# Editing a minibinder against a YdhG-like protein

The starting design is an 87-residue helical minibinder that rests mainly its first, third and fourth helices against the target, a YdhG-like domain-containing protein.

Target: MAENKTTPTSASPGDFLDTVEDPQKRADAYAVMNLMAEVTGEPPCMWGDSIVGFGTYRYRYASGREGEWMVTGFSPRKQNLTLYVMSGLKREEELLQQLGPHKHGKSCLYLKRLADVDREVLRELIARSVAAVRRNEIRY

Starting binder: DEEVEGPPADFLEALRPLSEAEQRRLLRLAERSREAAFEYVEEAAERLSERGDDASASALVKQGIQVFQGREEVYRAGVRELRRRLQ

Co-folded model of the target and the binder:
């Protein structure tokens, strides 16, 4: 329990993605990894056991404690490929309508297959989020 | 006295801006559905942002992702610690 730090996320992102059994999901995951690396200019890094993240930014808890989190990232999950759009999706209704089939919350995109969505719209969503996070403009 | 380090402790810290009523509602949802709990976290984060507290909203979403969309072990620990805090 207090051992969260000692069961760490030191595994390489490539080693993690190679554990994804479905070849199509694995290929989609690598494509997202490459896209996010390109957009951010940052290498991929594990955040926890199952999240591949890119870049870092600092934030503050209400107590004044500081934390660190990824600028963007993704996780190949059993039911979907989850993309973490850390600026929030509040302002992106137009692009989301153009993206193609997906589900989303306020901060996450849930995709079945990359083939089902417009790759340029997806890239733009990610790029806008990355830019907003780097300007400290995160709104939900 | 801090009982837990790591994700459950960070999660409880991220919840501090929420009222006790909001935290109790989150607990009820989390005991039944990880998906419903995360949706509520996102709604709470939206309310924090609407009040101008984007830093707290960001922290809450991050910790919600780690607890409700991560490992089962982390989810169970998060629920257990939230329950204990609210007793």
């Amino acid at each position: 329990m207090a051992e969260n730090k000692t069961t760490p996320t030191s595994a390489s992102p490539g080693d993690f993605l190679d554990t994804v059994e479905d070849p199509q999901k694995r290929a989609d995951a690598y494509a997202v990894m490459n896209l996010m690396a390109e957009v951010t200019g940052e290498p991929p890094c594990m955040w926890g056991d199952s999240i591949v993240g890119f870049g870092t930014y600092r934030y503050r808890y209400a107590s004044g404690r500081e934390g660190e989190w990824m600028v963007t990232g993704f996780s190949p999950r059993k039911q979907n490929l989850t993309l973490y759009v850390m600026s929030g999706l509040k302002r992106e209704e137009e692009l989301l309508q153009q993206l193609g089939p997906h589900k989303h919350g306020k901060s996450c995109l849930y995709l079945k297959r990359l083939a089902d969505v417009d790759r340029e719209v997806l890239r733009e969503l990610i790029a806008r989020s990355v830019a907003a996070v780097r300007r400290n403009e995160i709104r939900y | 006295d801090e009982e837990v380090e790591g994700p459950p402790a960070d999660f409880l810290e991220a919840l501090r801006p929420l009222s006790e009523a909001e935290q109790r509602r989150l607990l009820r949802l989390a005991e039944r559905s990880r998906e419903a709990a995360f949706e509520y976290v996102e709604e709470a984060a939206e309310r924090l942002s609407e009040r101008g507290d984007d830093a707290s909203a960001s922290a809450l979403v991050k910790q919600g992702i780690q607890v409700f969309q991560g490992r089962e072990e982390v989810y169970r620990a998060g629920v257990r610690e939230l329950r204990r805090r609210l007793q």

Helix 1 lies by target Tyr61 and Arg65, helix 3 meets the target's Lys106 loop and Tyr140, and helix 4 covers an aromatic stretch including target Tyr59, Trp69 and Tyr84. All structures and binding effects here are computed, not measured, and may be mistaken. Each mutant is built from and compared with the baseline, the best design so far.

## 1. A57Y

Which direction does predicted binding move with A57Y? Downward. Binder Ala57 sits against target Tyr140, whereas tyrosine only grazes Met86, Gly88 and the Lys106 loop on the target. Binder Ala45, Ser49 and Val61 also lose contacts with that Tyr140, suggesting that the ring crowds a snug site.

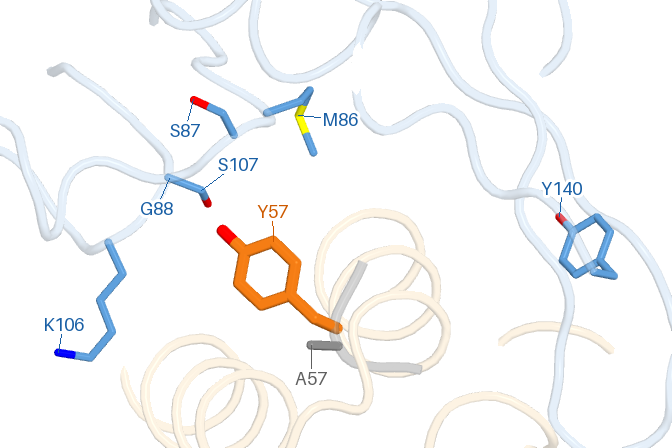
A57Y, with the old side chain gray, the new one orange and target residues blue, including Met86, Lys106 and Tyr140. In every panel, a dashed line is a polar contact in that particular model; the description keeps to bonds found in a majority of the models.

## 2. E5D, I65K, Q66K, E81D

Are E5D, I65K, Q66K and E81D a good idea for binding? A bad one: predicted affinity plunges, and no reliable pose emerges. Of the original residues, only binder Ile65 makes firm contact, with target Tyr84 and Met86. A charge on that greasy patch is plausibly costly, though the edit is not isolated.

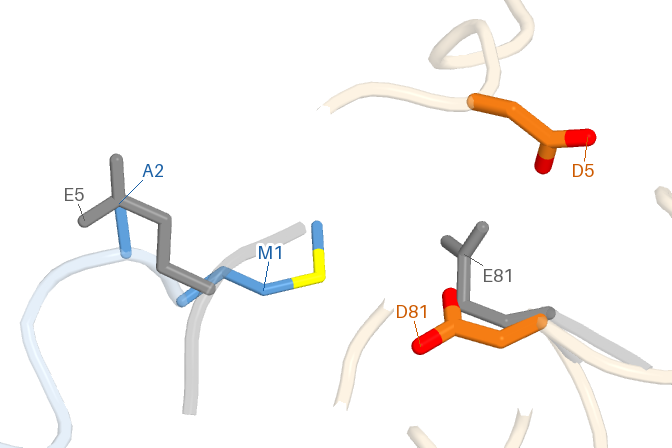
E5D and E81D overlaid on the baseline pose, near target Met1 and Ala2.

## 3. E43Q

Is E43Q an improvement or a regression over the baseline? A predicted regression. Binder Glu43 brushes target Lys106, while glutamine finds no lasting partner. The binder shifts, losing a hydrogen bond to target Ser107 and some packing against target Tyr140. A negative charge may help here even without close contact.

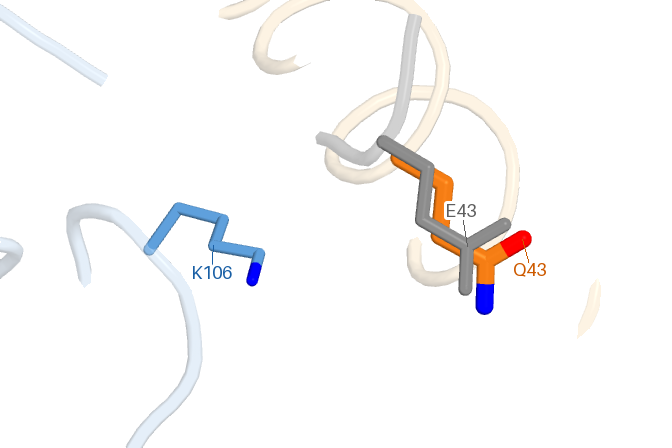
E43Q beside target Lys106.

## 4. R80W

Which way does modelled binding move with R80W? Sharply downward. Binder Arg80, on helix 5, has no persistent target contact, yet the mutant cannot be placed with confidence. The contacts do not explain this.

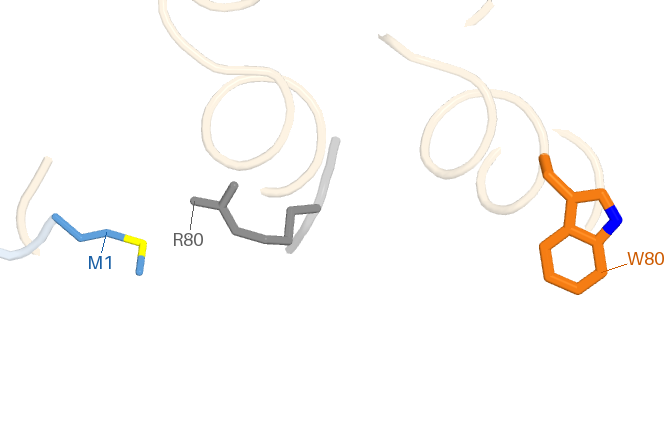
R80W superimposed on the baseline pose, with target Met1.

## 5. E42H, Q69E

E42H with Q69E: good idea or bad? Bad; computed binding drops steeply, leaving the pose uncertain. In the baseline, binder Glu42 hydrogen-bonds to the backbone of target Lys106 and Ser107, and binder Gln69 to target Tyr84 and Tyr110. Either edit could disrupt this polar network.

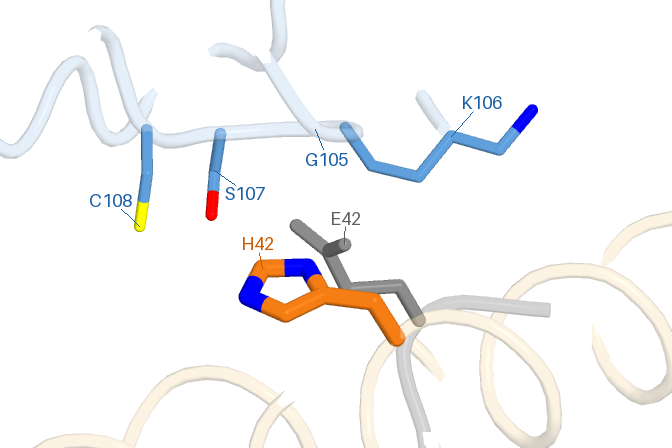
E42H with target Gly105 through Cys108.

## 6. V4T, P7Y, F38W, E46N

Is the V4T, P7Y, F38W, E46N mutant an improvement or a regression? A regression, as modelled. Binder Thr4 has no stable partner, Tyr7 adds contact with target Lys5, and binder Trp38 hydrogen-bonds to target Tyr110 as binder Gln69 loses that bond. Binder Asn46 bonds to target Lys106's backbone but gives up glutamate's salt bridge there and its packing against target Tyr140. The losses may outweigh the gains.

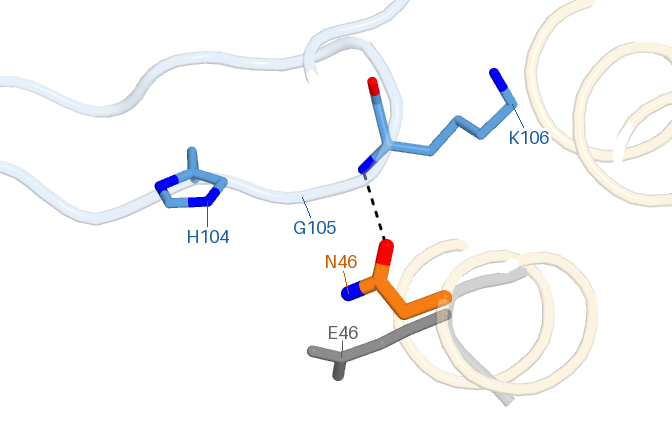
E46N near target His104 through Lys106, with the old binder overlaid on the new pose.

## 7. A14V, E42L, A55V, K62L

Where do A14V, E42L, A55V and K62L take predicted binding? Far downward, with no dependable pose. Leucine cannot reproduce binder Glu42's hydrogen bonds, and the valines add bulk near target Tyr61 and Arg60. Those changes obscure the effect of replacing binder Lys62, which lies against target Tyr59 and Trp69.

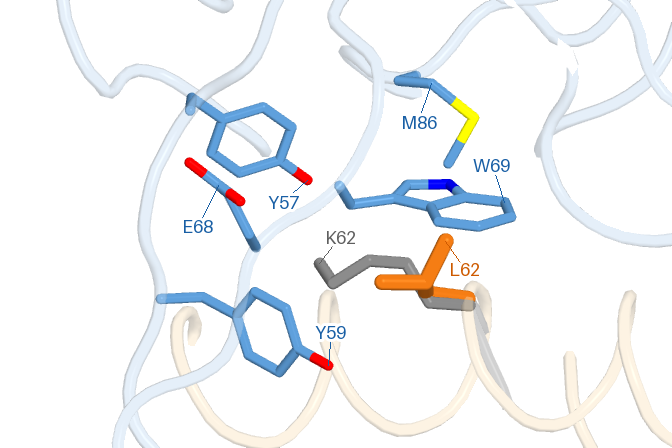
K62L placed on the baseline pose, among target Tyr57, Tyr59 and Trp69.

## 8. E42K, D54E

Is pairing E42K with D54E a good idea? No; expected affinity falls heavily, and the placement is unresolved. D54E keeps its charge at a position that only skims target Ile138 and Arg139. E42K puts a positive charge beside target Lys106, making it the likelier cause.

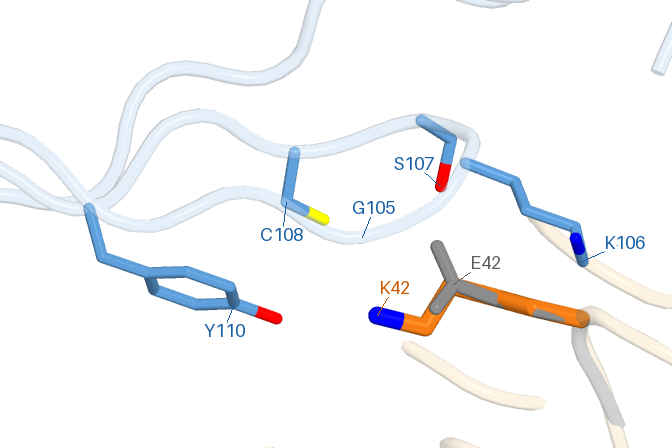
E42K overlaid on the baseline pose, by target Lys106, Ser107 and Tyr110.

## 9. D10F, E42K

Do D10F and E42K improve on the baseline or regress? They regress badly in the prediction, without a trustworthy pose. Phenylalanine cannot keep binder Asp10's salt bridge to target Arg65, and lysine cannot accept backbone hydrogen bonds as binder Glu42 does. Either could contribute.

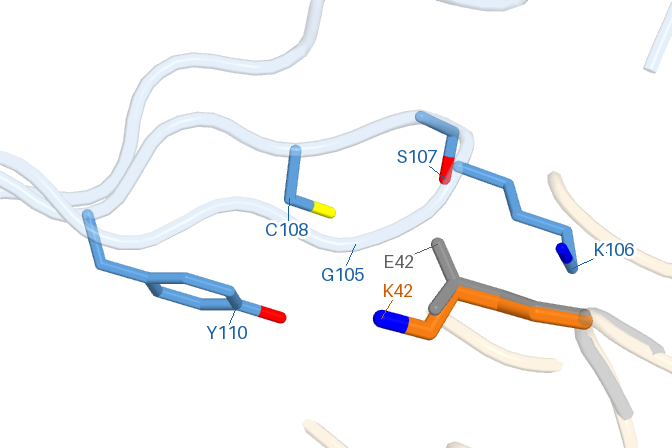
E42K set onto the baseline pose, with target Gly105 through Cys108 and Tyr110.

## 10. E5M, D10F, E46T, R80E

Which direction does computed binding move with E5M, D10F, E46T and R80E? Steeply downward. In a shifted pose, binder Phe10 leans on target Tyr61 and binder Thr46 on target Lys106, while binder positions 5 and 80 make no steady contact. Losing the salt bridges to target Arg65 and Lys106 may account for the drop.

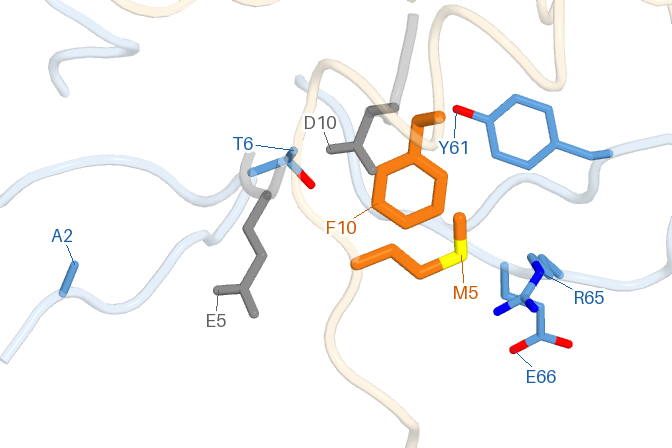
D10F and E5M, with target residues including Thr6, Tyr61 and Arg65.

## 11. E5Y, D10Y, E46L, R80W

E5Y, D10Y, E46L and R80W: good idea or bad? Bad; modelled binding is far weaker, and no convincing pose appears. The salt-bridging binder residues Asp10 and Glu46 are gone again, but R80W alone already produces a large drop, so their role is unclear.

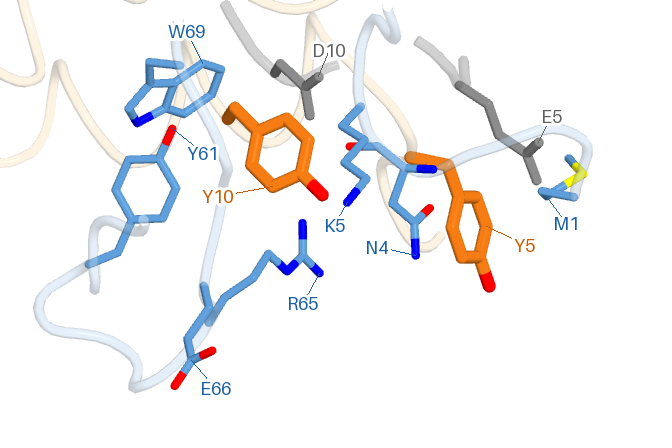
D10Y and E5Y, with target residues including Asn4, Tyr61 and Arg65.

## 12. K62R

Is K62R an improvement or a regression for binding? A predicted improvement, and it becomes the baseline. Arginine keeps lysine's packing against target Tyr59 and Trp69 and adds a hydrogen bond to target Tyr61. Its flat guanidinium group may suit these rings. The pose also shifts: binder Asp10 bonds to target Tyr59 and Tyr61, and binder Glu42 exchanges target Lys106 for Tyr110.

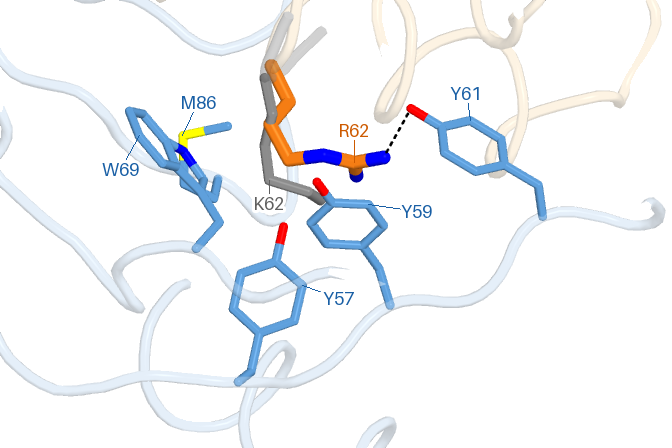
K62R among target Tyr59, Tyr61 and Trp69.

## 13. D1G, R62M

Which way does predicted binding move with D1G and R62M? Upward, and both edits enter the baseline. Binder Met62 loses the bond to target Tyr61 but packs against target Tyr57 as well as Tyr59 and Trp69, while binder Glu42 returns to target Lys106. Binder position 1 has no steady contact before or after, so flexible, nonpolar methionine is the likelier contributor, though it is not tested alone.

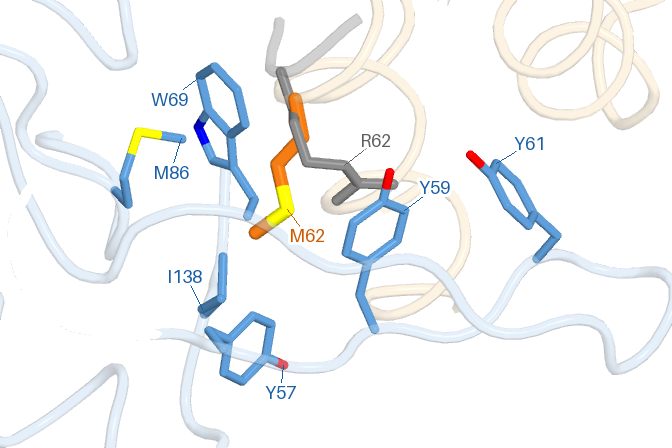
R62M among target Tyr57, Tyr59, Tyr61 and Trp69.

## 14. E46K, I65W

Are E46K and I65W a good idea? No; predicted binding drops greatly, with no reliable placement. Binder Glu46 forms salt bridges with target Lys90 and Lys106 in this baseline, and lysine would probably repel them. Tryptophan may also overfill binder Ile65's space against target Tyr84 and Met86.

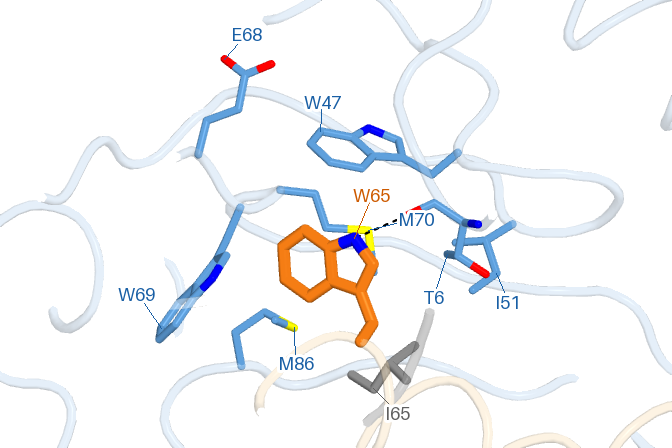
I65W near target Trp47, Trp69 and Met86.

## 15. E43D, E50K, M62N, Q66W

Is the E43D, E50K, M62N, Q66W mutant an improvement or a regression? A computed improvement, and all four edits carry forward. Where binder Gln66 rests only on target Trp69, tryptophan's broad ring also reaches target Thr6, Trp47 and Gly48. Binder Asn62 stays against target Tyr59 and Trp69 and adds hydrogen bonds to Tyr57 and Trp69 there.

Binder Asp43 gains a salt bridge to target Lys106, while E50K forfeits one to target Lys90. The gains seem to outweigh that loss, but no single edit can take the credit.

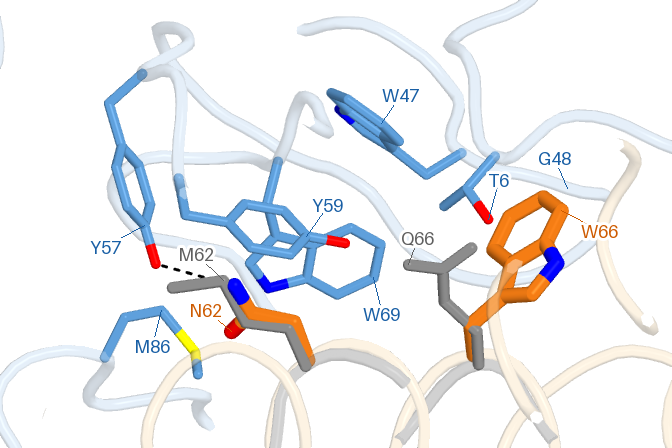
M62N and Q66W with target Thr6, Trp47, Tyr57, Tyr59 and Trp69.

## 16. G6L, D10Q, E42Q, I65W

Where does modelled binding go with G6L, D10Q, E42Q and I65W? Far downward, in a different pose. Binder Leu6 lacks a lasting partner, and Gln10 trades the salt bridge with target Arg65 for contact with target Tyr61. Binder Gln42 leaves the target's Lys106 loop for its Ser50, Ile51 and Arg77. Binder Trp65 abandons target Tyr84 and Met86 for the area around target Trp47. These new contacts apparently fail to replace the old.

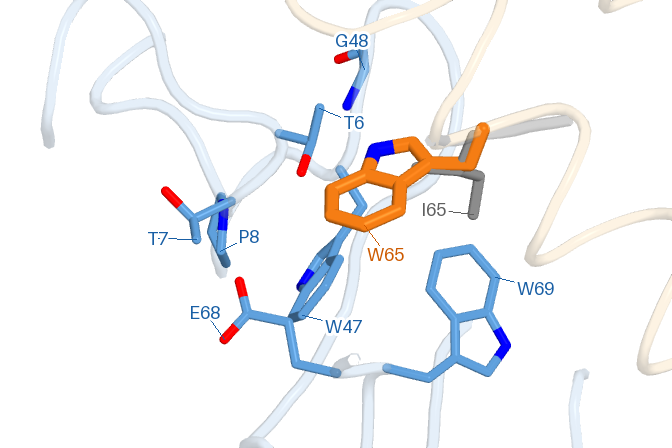
I65W near target Thr6, Trp47 and Trp69, with the old binder overlaid on the new pose.

## What the predictions favor

The best design is mutant 15, predicted to bind far better than the start. Its net edits are D1G, E43D, E50K, K62N and Q66W.

Final binder: GEEVEGPPADFLEALRPLSEAEQRRLLRLAERSREAAFEYVEDAAERLSKRGDDASASALVNQGIWVFQGREEVYRAGVRELRRRLQ

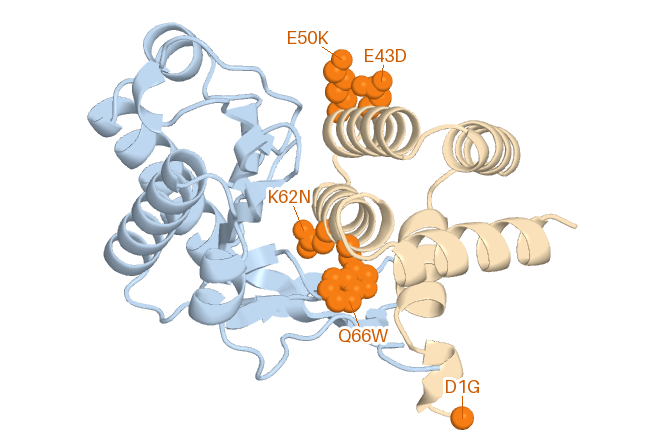
The final complex, target pale blue and binder pale orange, with side chains that differ from the start as orange spheres.

The predictions favor acidic binder residues facing the target's basic ones: Glu42, Asp43 and Glu46 at the target's Lys106 loop, and binder Asp10 at target Arg65. Every mutant replacing Glu42 fares far worse, although each carries other edits.

Against the aromatic surface, they favor isoleucine at binder position 65 and, as part of a combined change, tryptophan at 66 with asparagine at 62, which both packs and hydrogen-bonds. Arginine and methionine also fit at 62.

They disfavor a bulky ring at binder position 57 beside target Tyr140, loss of the charge at 43 and, for unclear reasons, tryptophan at 80. On the weaker evidence of combined edits, lysine at 42, 46 or 65 and tryptophan at 65 are also best avoided.